# Substitutions in a nanobody against an Algoriphagus acyl carrier protein

The nanobody covered a largely helical surface of an acyl carrier protein from Algoriphagus, where hydrophobic side chains lay among polar and charged ones. Every structure and binding outcome described here was computed, not measured.

Target: MDDTVQTTKEKILETIIGILKKQKRFKDFEITGKTHLDRDLKMNAVEIAKFARGMEVSFGIQITSNTMVFLRDMESLVFYIDTQIFKKITQV

Starting nanobody: EVQLVESGGGLVQAGGFLRLSCELRGSTSGFYIIAWFRQAPGKEREFVAGMYGDTANEEFVKGRFTISRDNAKSTVYLQMSSLKPEDTAIYFCARIDLSGSMRVAEGAEYWGRGTQVTVSS

In silico complex, binder last:
Amino acid sequence: MDDTVQTTKEKILETIIGILKKQKRFKDFEITGKTHLDRDLKMNAVEIAKFARGMEVSFGIQITSNTMVFLRDMESLVFYIDTQIFKKITQV
Amino acid sequence: EVQLVESGGGLVQAGGFLRLSCELRGSTSGFYIIAWFRQAPGKEREFVAGMYGDTANEEFVKGRFTISRDNAKSTVYLQMSSLKPEDTAIYFCARIDLSGSMRVAEGAEYWGRGTQVTVSS
């Protein structure tokens, strides 16, 4: 048996859920990879901007407002962050 | 302490196959990336392929080569196929730790000594 059951993508998801829950409104929400920012959380523009900035700081990546137009659920954000991590590796 | 030991390099004819191995010695816990880089004489080191160090078997490949992992042996492989003389280089295995905030730039890097691959025409 491997010594961990948590994958890197699962850790990314856990991290962005934690970032989102720093905003009081979401603190007690049940949030999963399939949770939608609009449909499920009904996030407004200010909440989305705070979330995006939190992710930028945490991962050291850029997330523009244009990026957030297209990434409307948690697993799509995980995929984007995953892509940005490997983009930085290719530039080593 | 973390050590990376490459093996499997050598001389191979163009069109041939070669499998490089990277044994990860030391702790395998935590979040990190294992990647292969190569450097030909007079050229800058370049990324070949990478994957996360967990059991998810997700890979990022730039080109004809494949990366895989045998977790039981703590070993990462680079499968090289359809080799060309241009693939001649020293191939390095690297581990790049992700920080507690999952930032690549802040993580430690560990490099193997490299293994020579020479592709003859």

Residues are numbered sequentially along each chain, not by an antibody scheme. All substitutions were in the binder, and each candidate was built on the best design so far and compared with it.

## T28I/F31L/D54E/T55I

In CDR1, F31 packed on target Q6, T7, T8 and K11. In CDR2, D54 touched target T7 and hydrogen-bonded to T8. Binder T28 and T55 had no steady contact.

The variant was predicted to bind less strongly and was dropped. It could not be placed confidently on the target, so contacts offered no explanation.

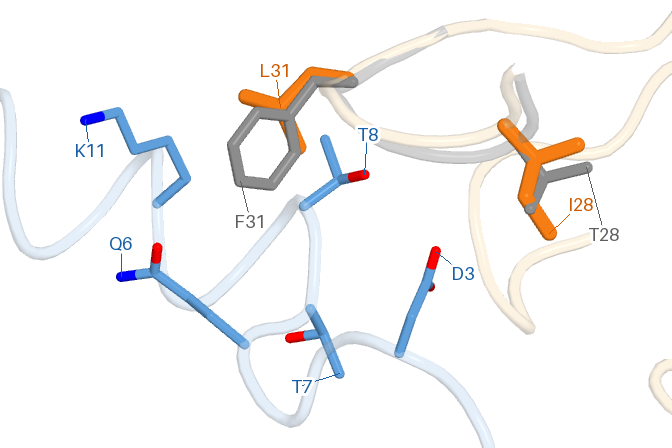
F31L and T28I overlaid on the earlier pose near target Q6, T7, T8 and K11, with old side chains gray, new ones orange and target residues blue. In every panel, a dashed line is a polar contact in that particular model; some don't hold up in repeat predictions, and the text doesn't count them.

## A108R

A108, in CDR3, made no steady contact with the target.

For predicted binding, A108R was highly beneficial and was carried forward. The arginine made no steady contact either, but binder R45 gained a hydrogen bond to the target's V92 backbone, while binder R103 and V104 reached target G60 and K88, respectively. The effect may have been indirect, through the conformation of CDR3.

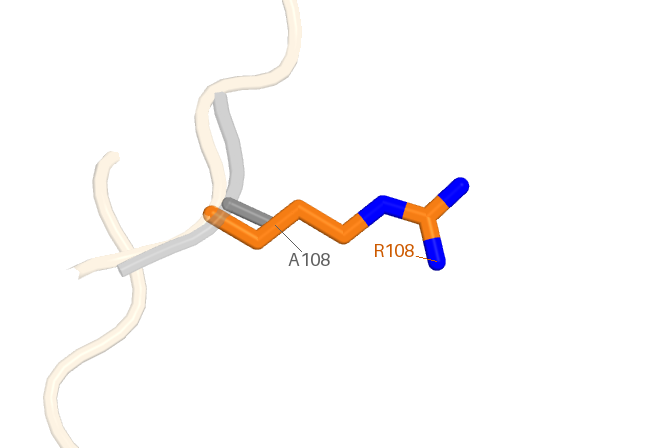
A108R, with no target residue close enough to draw.

## Y52F/D54N/A56Y/I96F

In CDR2, Y52 packed on target T8, D82 and F86 and hydrogen-bonded to D82, D54 engaged T7 and T8, and A56 had no steady contact. I96, in CDR3, packed on target I89.

This variant showed a predicted affinity gain and became the best design so far. The pose shifted, and F52 lay against target T8, D82 and I85. N54 hydrogen-bonded to target K9 and D82, Y56 to D82 and T83, and F96 covered both I89 and T90. Removing a negative charge near target D82 and adding hydrogen-bond donors plausibly helped, though no substitution could be credited alone.

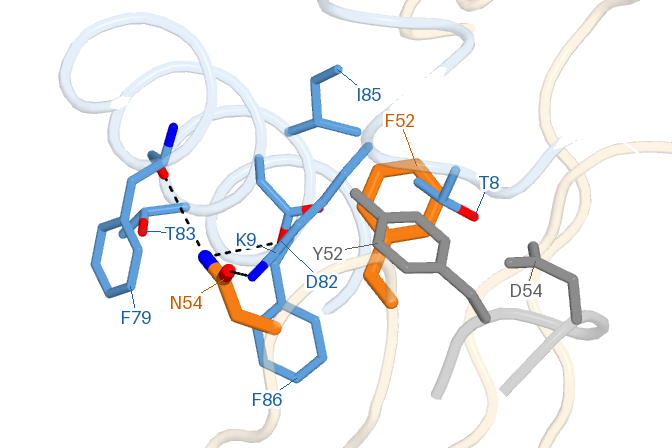
Y52F and D54N near target T8, K9, F79, D82 and I85.

## F52L

The CDR2 ring of F52 rested on target T8, D82 and I85.

Benchmarked against the best design so far, F52L ranked far lower for predicted binding and was discarded. No reliable pose emerged. Leucine is also hydrophobic, so the site probably needed the size and flat shape of a ring.

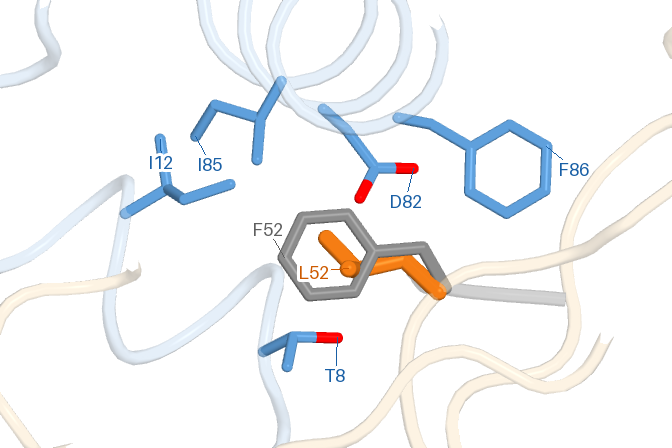
F52L near target T8, I12, D82, I85 and F86.

## F52W/G53S/N54V/Y56G

All four CDR2 residues contacted target D82, G53 through its backbone. N54 also hydrogen-bonded to target K9, and Y56 to T83.

The variant was expected to bind much less strongly and was set aside. W52 kept the old packing and hydrogen-bonded to target D82, but S53 and G56 had no steady contact, and V54 moved to target T7 and T8. Binder E58 formed a salt bridge with target K9 but approached the like-charged D82. Dismantling the hydrogen-bond network around D82 was a likely cost.

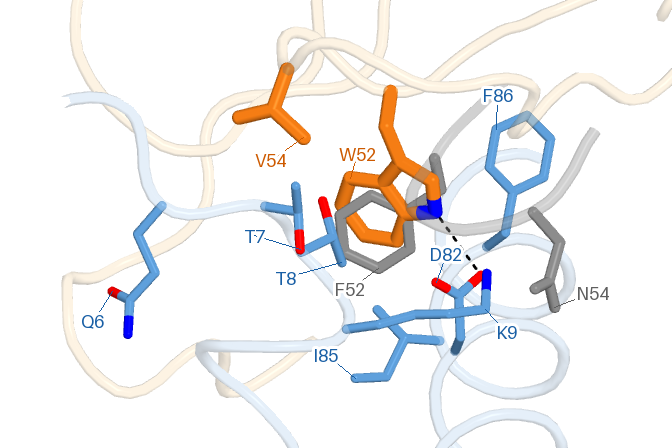
F52W and N54V near target T7, T8, D82, I85 and F86.

## I33W

I33, in CDR1, packed on target F86, I89 and T90.

For predicted binding, I33W was very harmful, and isoleucine stayed. The complex had no dependable pose, perhaps because the bulky indole could not fit against this helix.

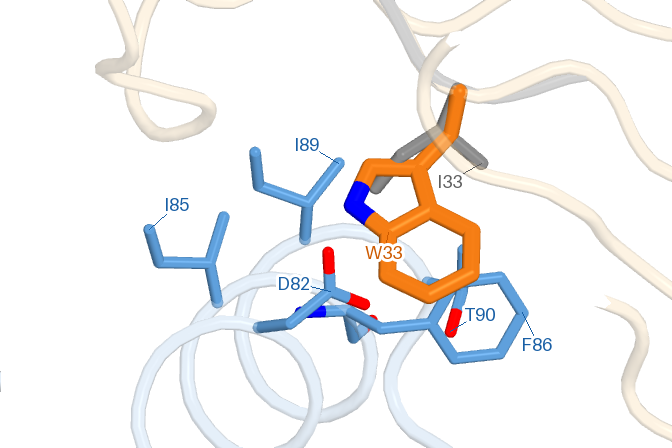
I33W overlaid on the earlier pose near target F86, I89 and T90.

## N54F/N57Y/M102L/A105S

N54, in CDR2, hydrogen-bonded to target K9 and D82 and packed on F79 and D82. M102, in CDR3, touched target K11, I12 and F59. Binder N57 and A105 had no steady contact.

The variant gave a predicted affinity gain, and all four substitutions were kept. F54 gave up the side-chain hydrogen bonds but packed on target K9, V78, F79 and D82, retaining its backbone bond to D82. L102 kept methionine's partners, while Y57 and S105 made no steady contact. Burying the hydrophobic target V78 and F79 was a plausible source of the gain, though it was not tested alone.

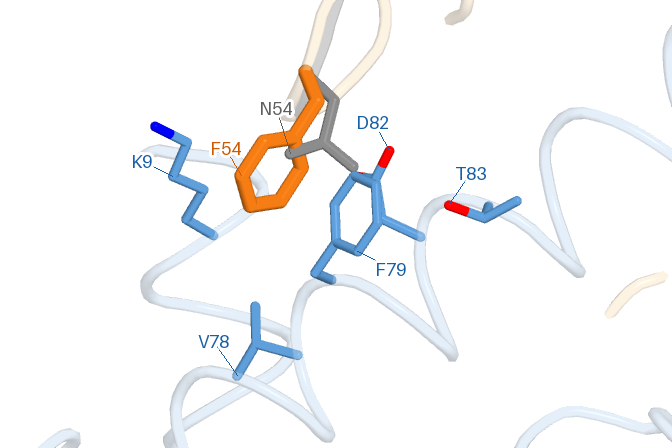
N54F near target K9, V78, F79 and D82.

## F54Y/F96L/L98G/L102F

F54, in CDR2, covered the target patch around V78 and F79. In CDR3, F96 touched target I89 and T90, L98 touched I89, and L102 touched K11, I12 and F59.

Against the best design so far, this variant ranked far lower for predicted binding and was dropped. The pose shifted, Y54 lost target V78, and L96 lost T90. G98 and F102 made no steady contact, and binder V104 lost its backbone hydrogen bond to target F59. Much of the CDR3 packing was gone, which probably contributed.

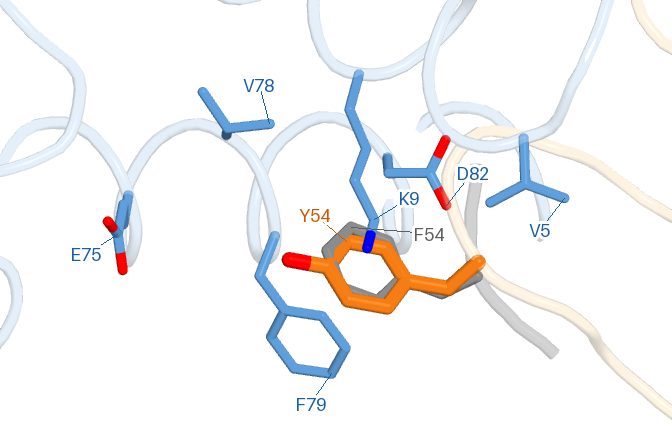
F54Y near target K9, V78, F79 and D82.

## G50N/F52I/G53Y/R103L

In CDR2, G50 grazed target F86, F52 packed on T8, D82 and I85, and the G53 backbone bonded to D82. R103, in CDR3, hydrogen-bonded to the target's V57 backbone.

The variant was predicted to bind far less strongly and was not kept. Its placement was uncertain, leaving the cause open, although losing the ring at position 52 echoed F52L.

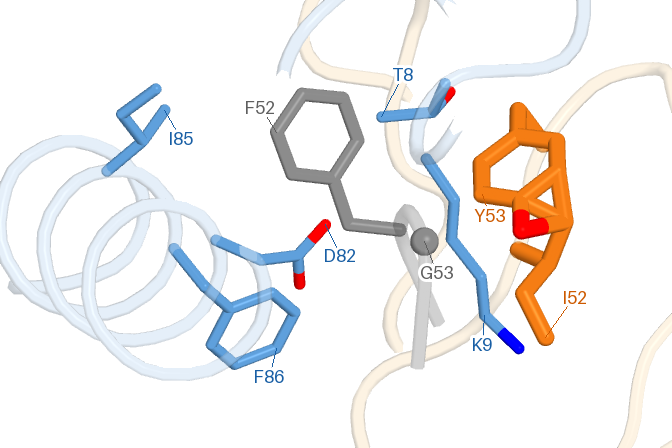
G53Y and F52I overlaid on the earlier pose near target T8, K9, D82 and I85.

## L98Y

L98, in CDR3, packed on target I89.

L98Y was predicted to harm binding, so leucine remained. The tyrosine touched target I85 as well as I89, and these contacts did not explain the loss. Touching more of the target did not guarantee a better prediction.

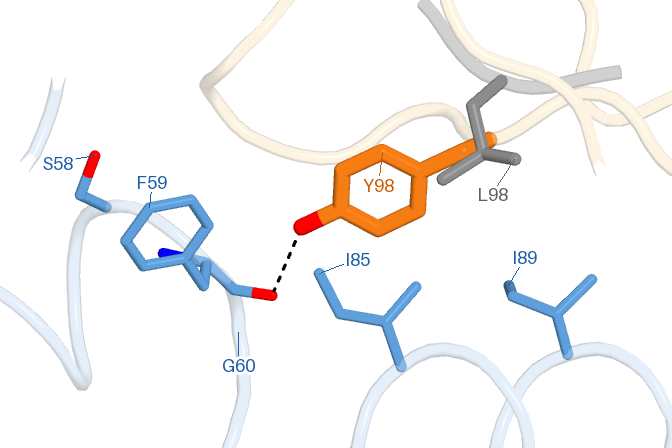
L98Y near target F59, I85 and I89.

## G100S

G100, in CDR3, only brushed target K11.

Variant G100S showed roughly equal predicted affinity and was not adopted. The S100 backbone hydrogen-bonded to target K11, and binder V104 reached target I89. An exposed hydrogen bond may add little, because it replaces one with water.

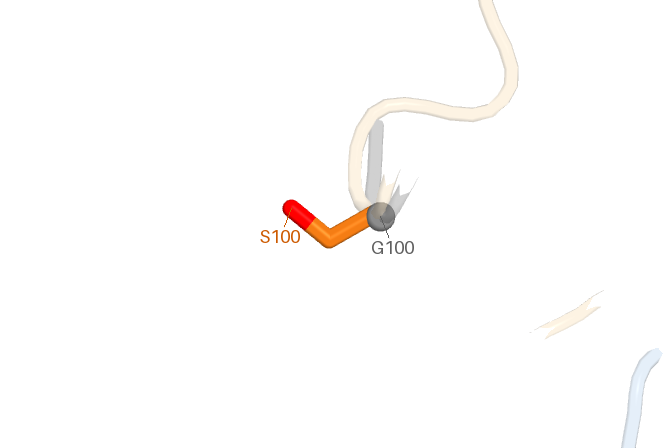
G100S, with no target residue close enough to draw.

## I33K/F52V/F54Y/S101R

I33, in CDR1, lay on target F86, I89 and T90, while F52 and F54, in CDR2, flanked target D82. S101, in CDR3, skimmed target F59.

Compared with the best design so far, the variant ranked far lower for predicted binding and was discarded. No convincing pose was found. A charge against a mostly hydrophobic patch and the missing ring at position 52 were both possible causes.

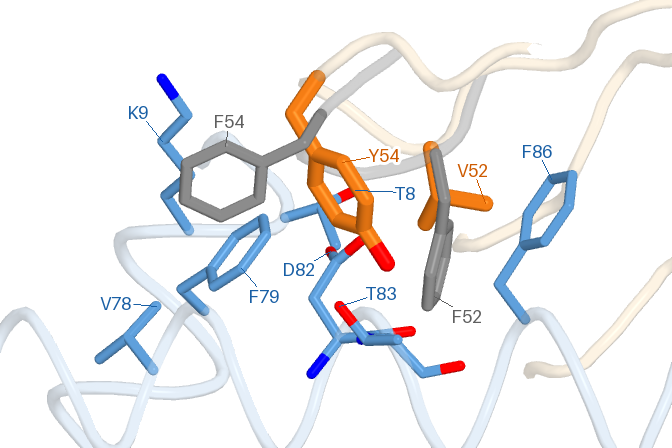
F54Y and F52V overlaid on the earlier pose near target T8, V78, F79 and D82.

## I33A/F52G/Y56F/R103D

I33 (CDR1) and F52 (CDR2) packed along the target helix carrying D82 and F86. Y56 (CDR2) hydrogen-bonded to target D82 and T83, and R103 (CDR3) to the V57 backbone.

The variant was computed to bind much less strongly and was set aside. A33 kept only target F86, G52 made glancing contacts, and F56 packed without hydrogen bonds. D103 formed a salt bridge with target K88, which apparently could not offset these losses.

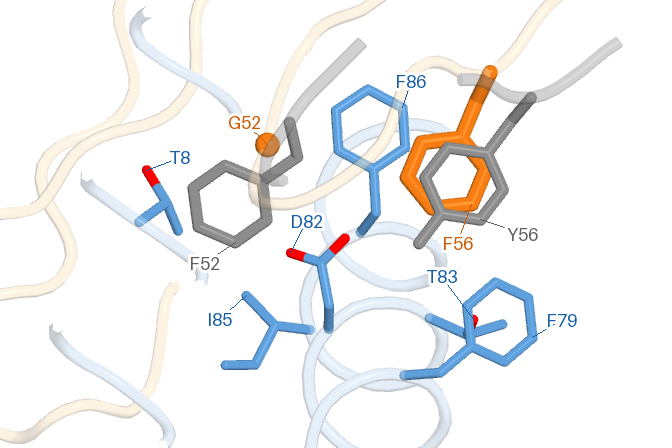
Y56F and F52G near target T8, D82, T83 and F86.

## F31Y/G50S/F96M/R103G

F31 (CDR1) packed on target T8 and K11, and G50 (CDR2) grazed F86. In CDR3, F96 covered target I89 and T90, and R103 bonded to the V57 backbone.

For predicted binding, this combination was very harmful and was dropped. Without a trustworthy pose, the loss could not be traced to any one substitution.

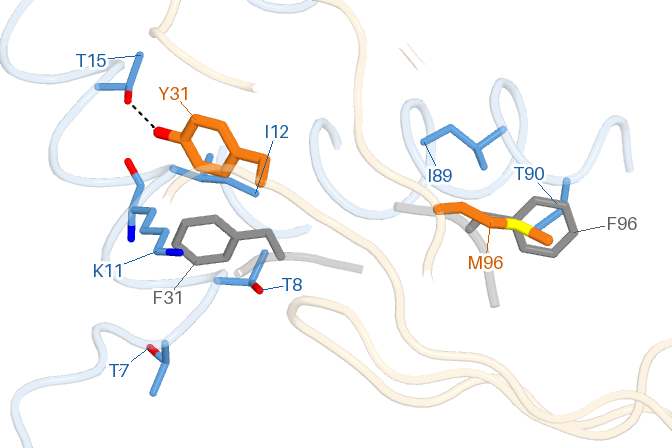
F31Y and F96M overlaid on the earlier pose near target T8, K11, I89 and T90.

## I33A/I34V/F54N/R103S

In CDR1, I33 touched target F86, I89 and T90, while I34 had no steady contact. F54 (CDR2) covered target V78 and F79, and R103 (CDR3) bonded to the V57 backbone.

The variant showed a predicted affinity loss and was not kept. A33 lost target T90, V34 grazed F86, and S103 only brushed S58 and F59. N54 recovered its hydrogen bonds to target K9 and D82 but left V78. This fitted a preference for phenylalanine at position 54 without isolating it.

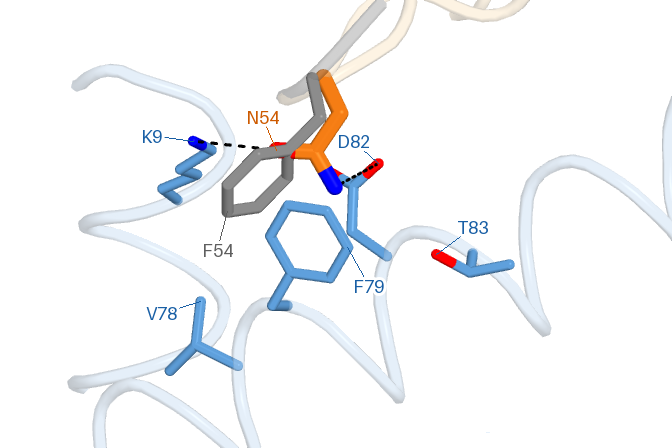
F54N near target K9, V78, F79 and D82.

## G53M/F54L/Y56N/R103P

G53, F54 and Y56, in CDR2, all hydrogen-bonded to target D82, and the two rings packed around it. R103, in CDR3, bonded to the target's V57 backbone.

Benchmarked against the best design so far, the variant ranked far lower for predicted binding and was discarded. In a shifted pose, M53 spread over target T8, K9, V78, F79 and D82. L54 kept only target F79 and D82, N56 only F86, and P103 touched S58. Binder L102 left target K11 and I12. The methionine's packing seemingly did not compensate for the lost rings and displaced CDR3.

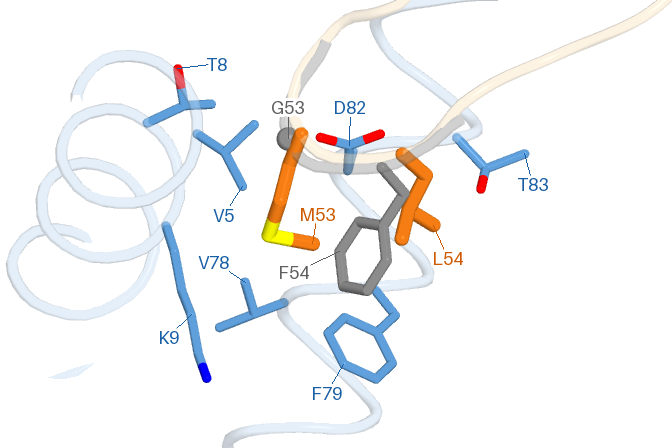
G53M and F54L near target T8, K9, V78, F79 and D82.

## F31N/M51L/F52N/Y56F

F31, in CDR1, packed on target T8 and K11. In CDR2, M51 grazed target F86, F52 rested on T8, D82 and I85, and Y56 hydrogen-bonded to D82 and T83.

The variant was predicted to bind far less strongly and was dropped. N31 and N52 hydrogen-bonded to target T8 and D82, respectively, but packed less. L51 still grazed target F86, and F56 lost the hydroxyl's bonds. Small polar side chains were probably poor replacements for the rings.

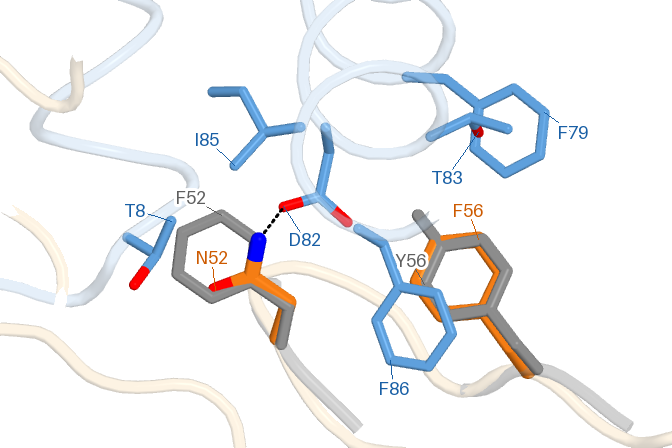
Y56F and F52N near target T8, D82, T83 and F86.

## The final design and what the target favors

The best design overall carried Y52F/D54F/A56Y/N57Y/I96F/M102L/A105S/A108R. It had a confidently modelled interface and was predicted to bind far better than the starting nanobody.

Final nanobody: EVQLVESGGGLVQAGGFLRLSCELRGSTSGFYIIAWFRQAPGKEREFVAGMFGFTYYEEFVKGRFTISRDNAKSTVYLQMSSLKPEDTAIYFCARFDLSGSLRVSEGREYWGRGTQVTVSS

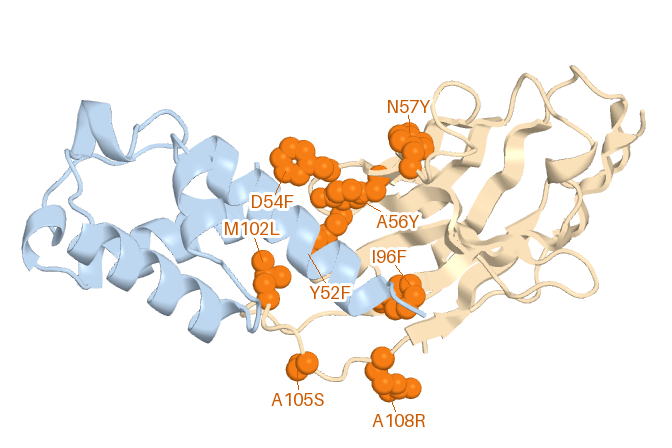
The final complex, with the target pale blue, the binder pale orange and side chains that differ from the start as orange spheres.

The predictions favored an aromatic CDR2 wrapped around target D82. Binder F52 packed on target T8 and I85, F54 covered V78 and F79, and Y56 hydrogen-bonded to D82 and T83, with the backbones of G53 and F54 also bonding to D82. Of these rings, only F52 was tested alone.

Elsewhere, they favored hydrophobic side chains of suitable size: binder I33, F96 and L98 around target I89, F31 on T8 and K11, and L102 on K11, I12 and F59. Binder R103 and V104 held the target backbone at V57 and F59, and R108 helped without steady contact.

The predictions argued most directly against leucine at binder position 52, tryptophan at 33 and tyrosine at 98. Evidence from combined substitutions also discouraged removing the Y56 hydroxyl, replacing R103, or trading ring packing for small polar side chains.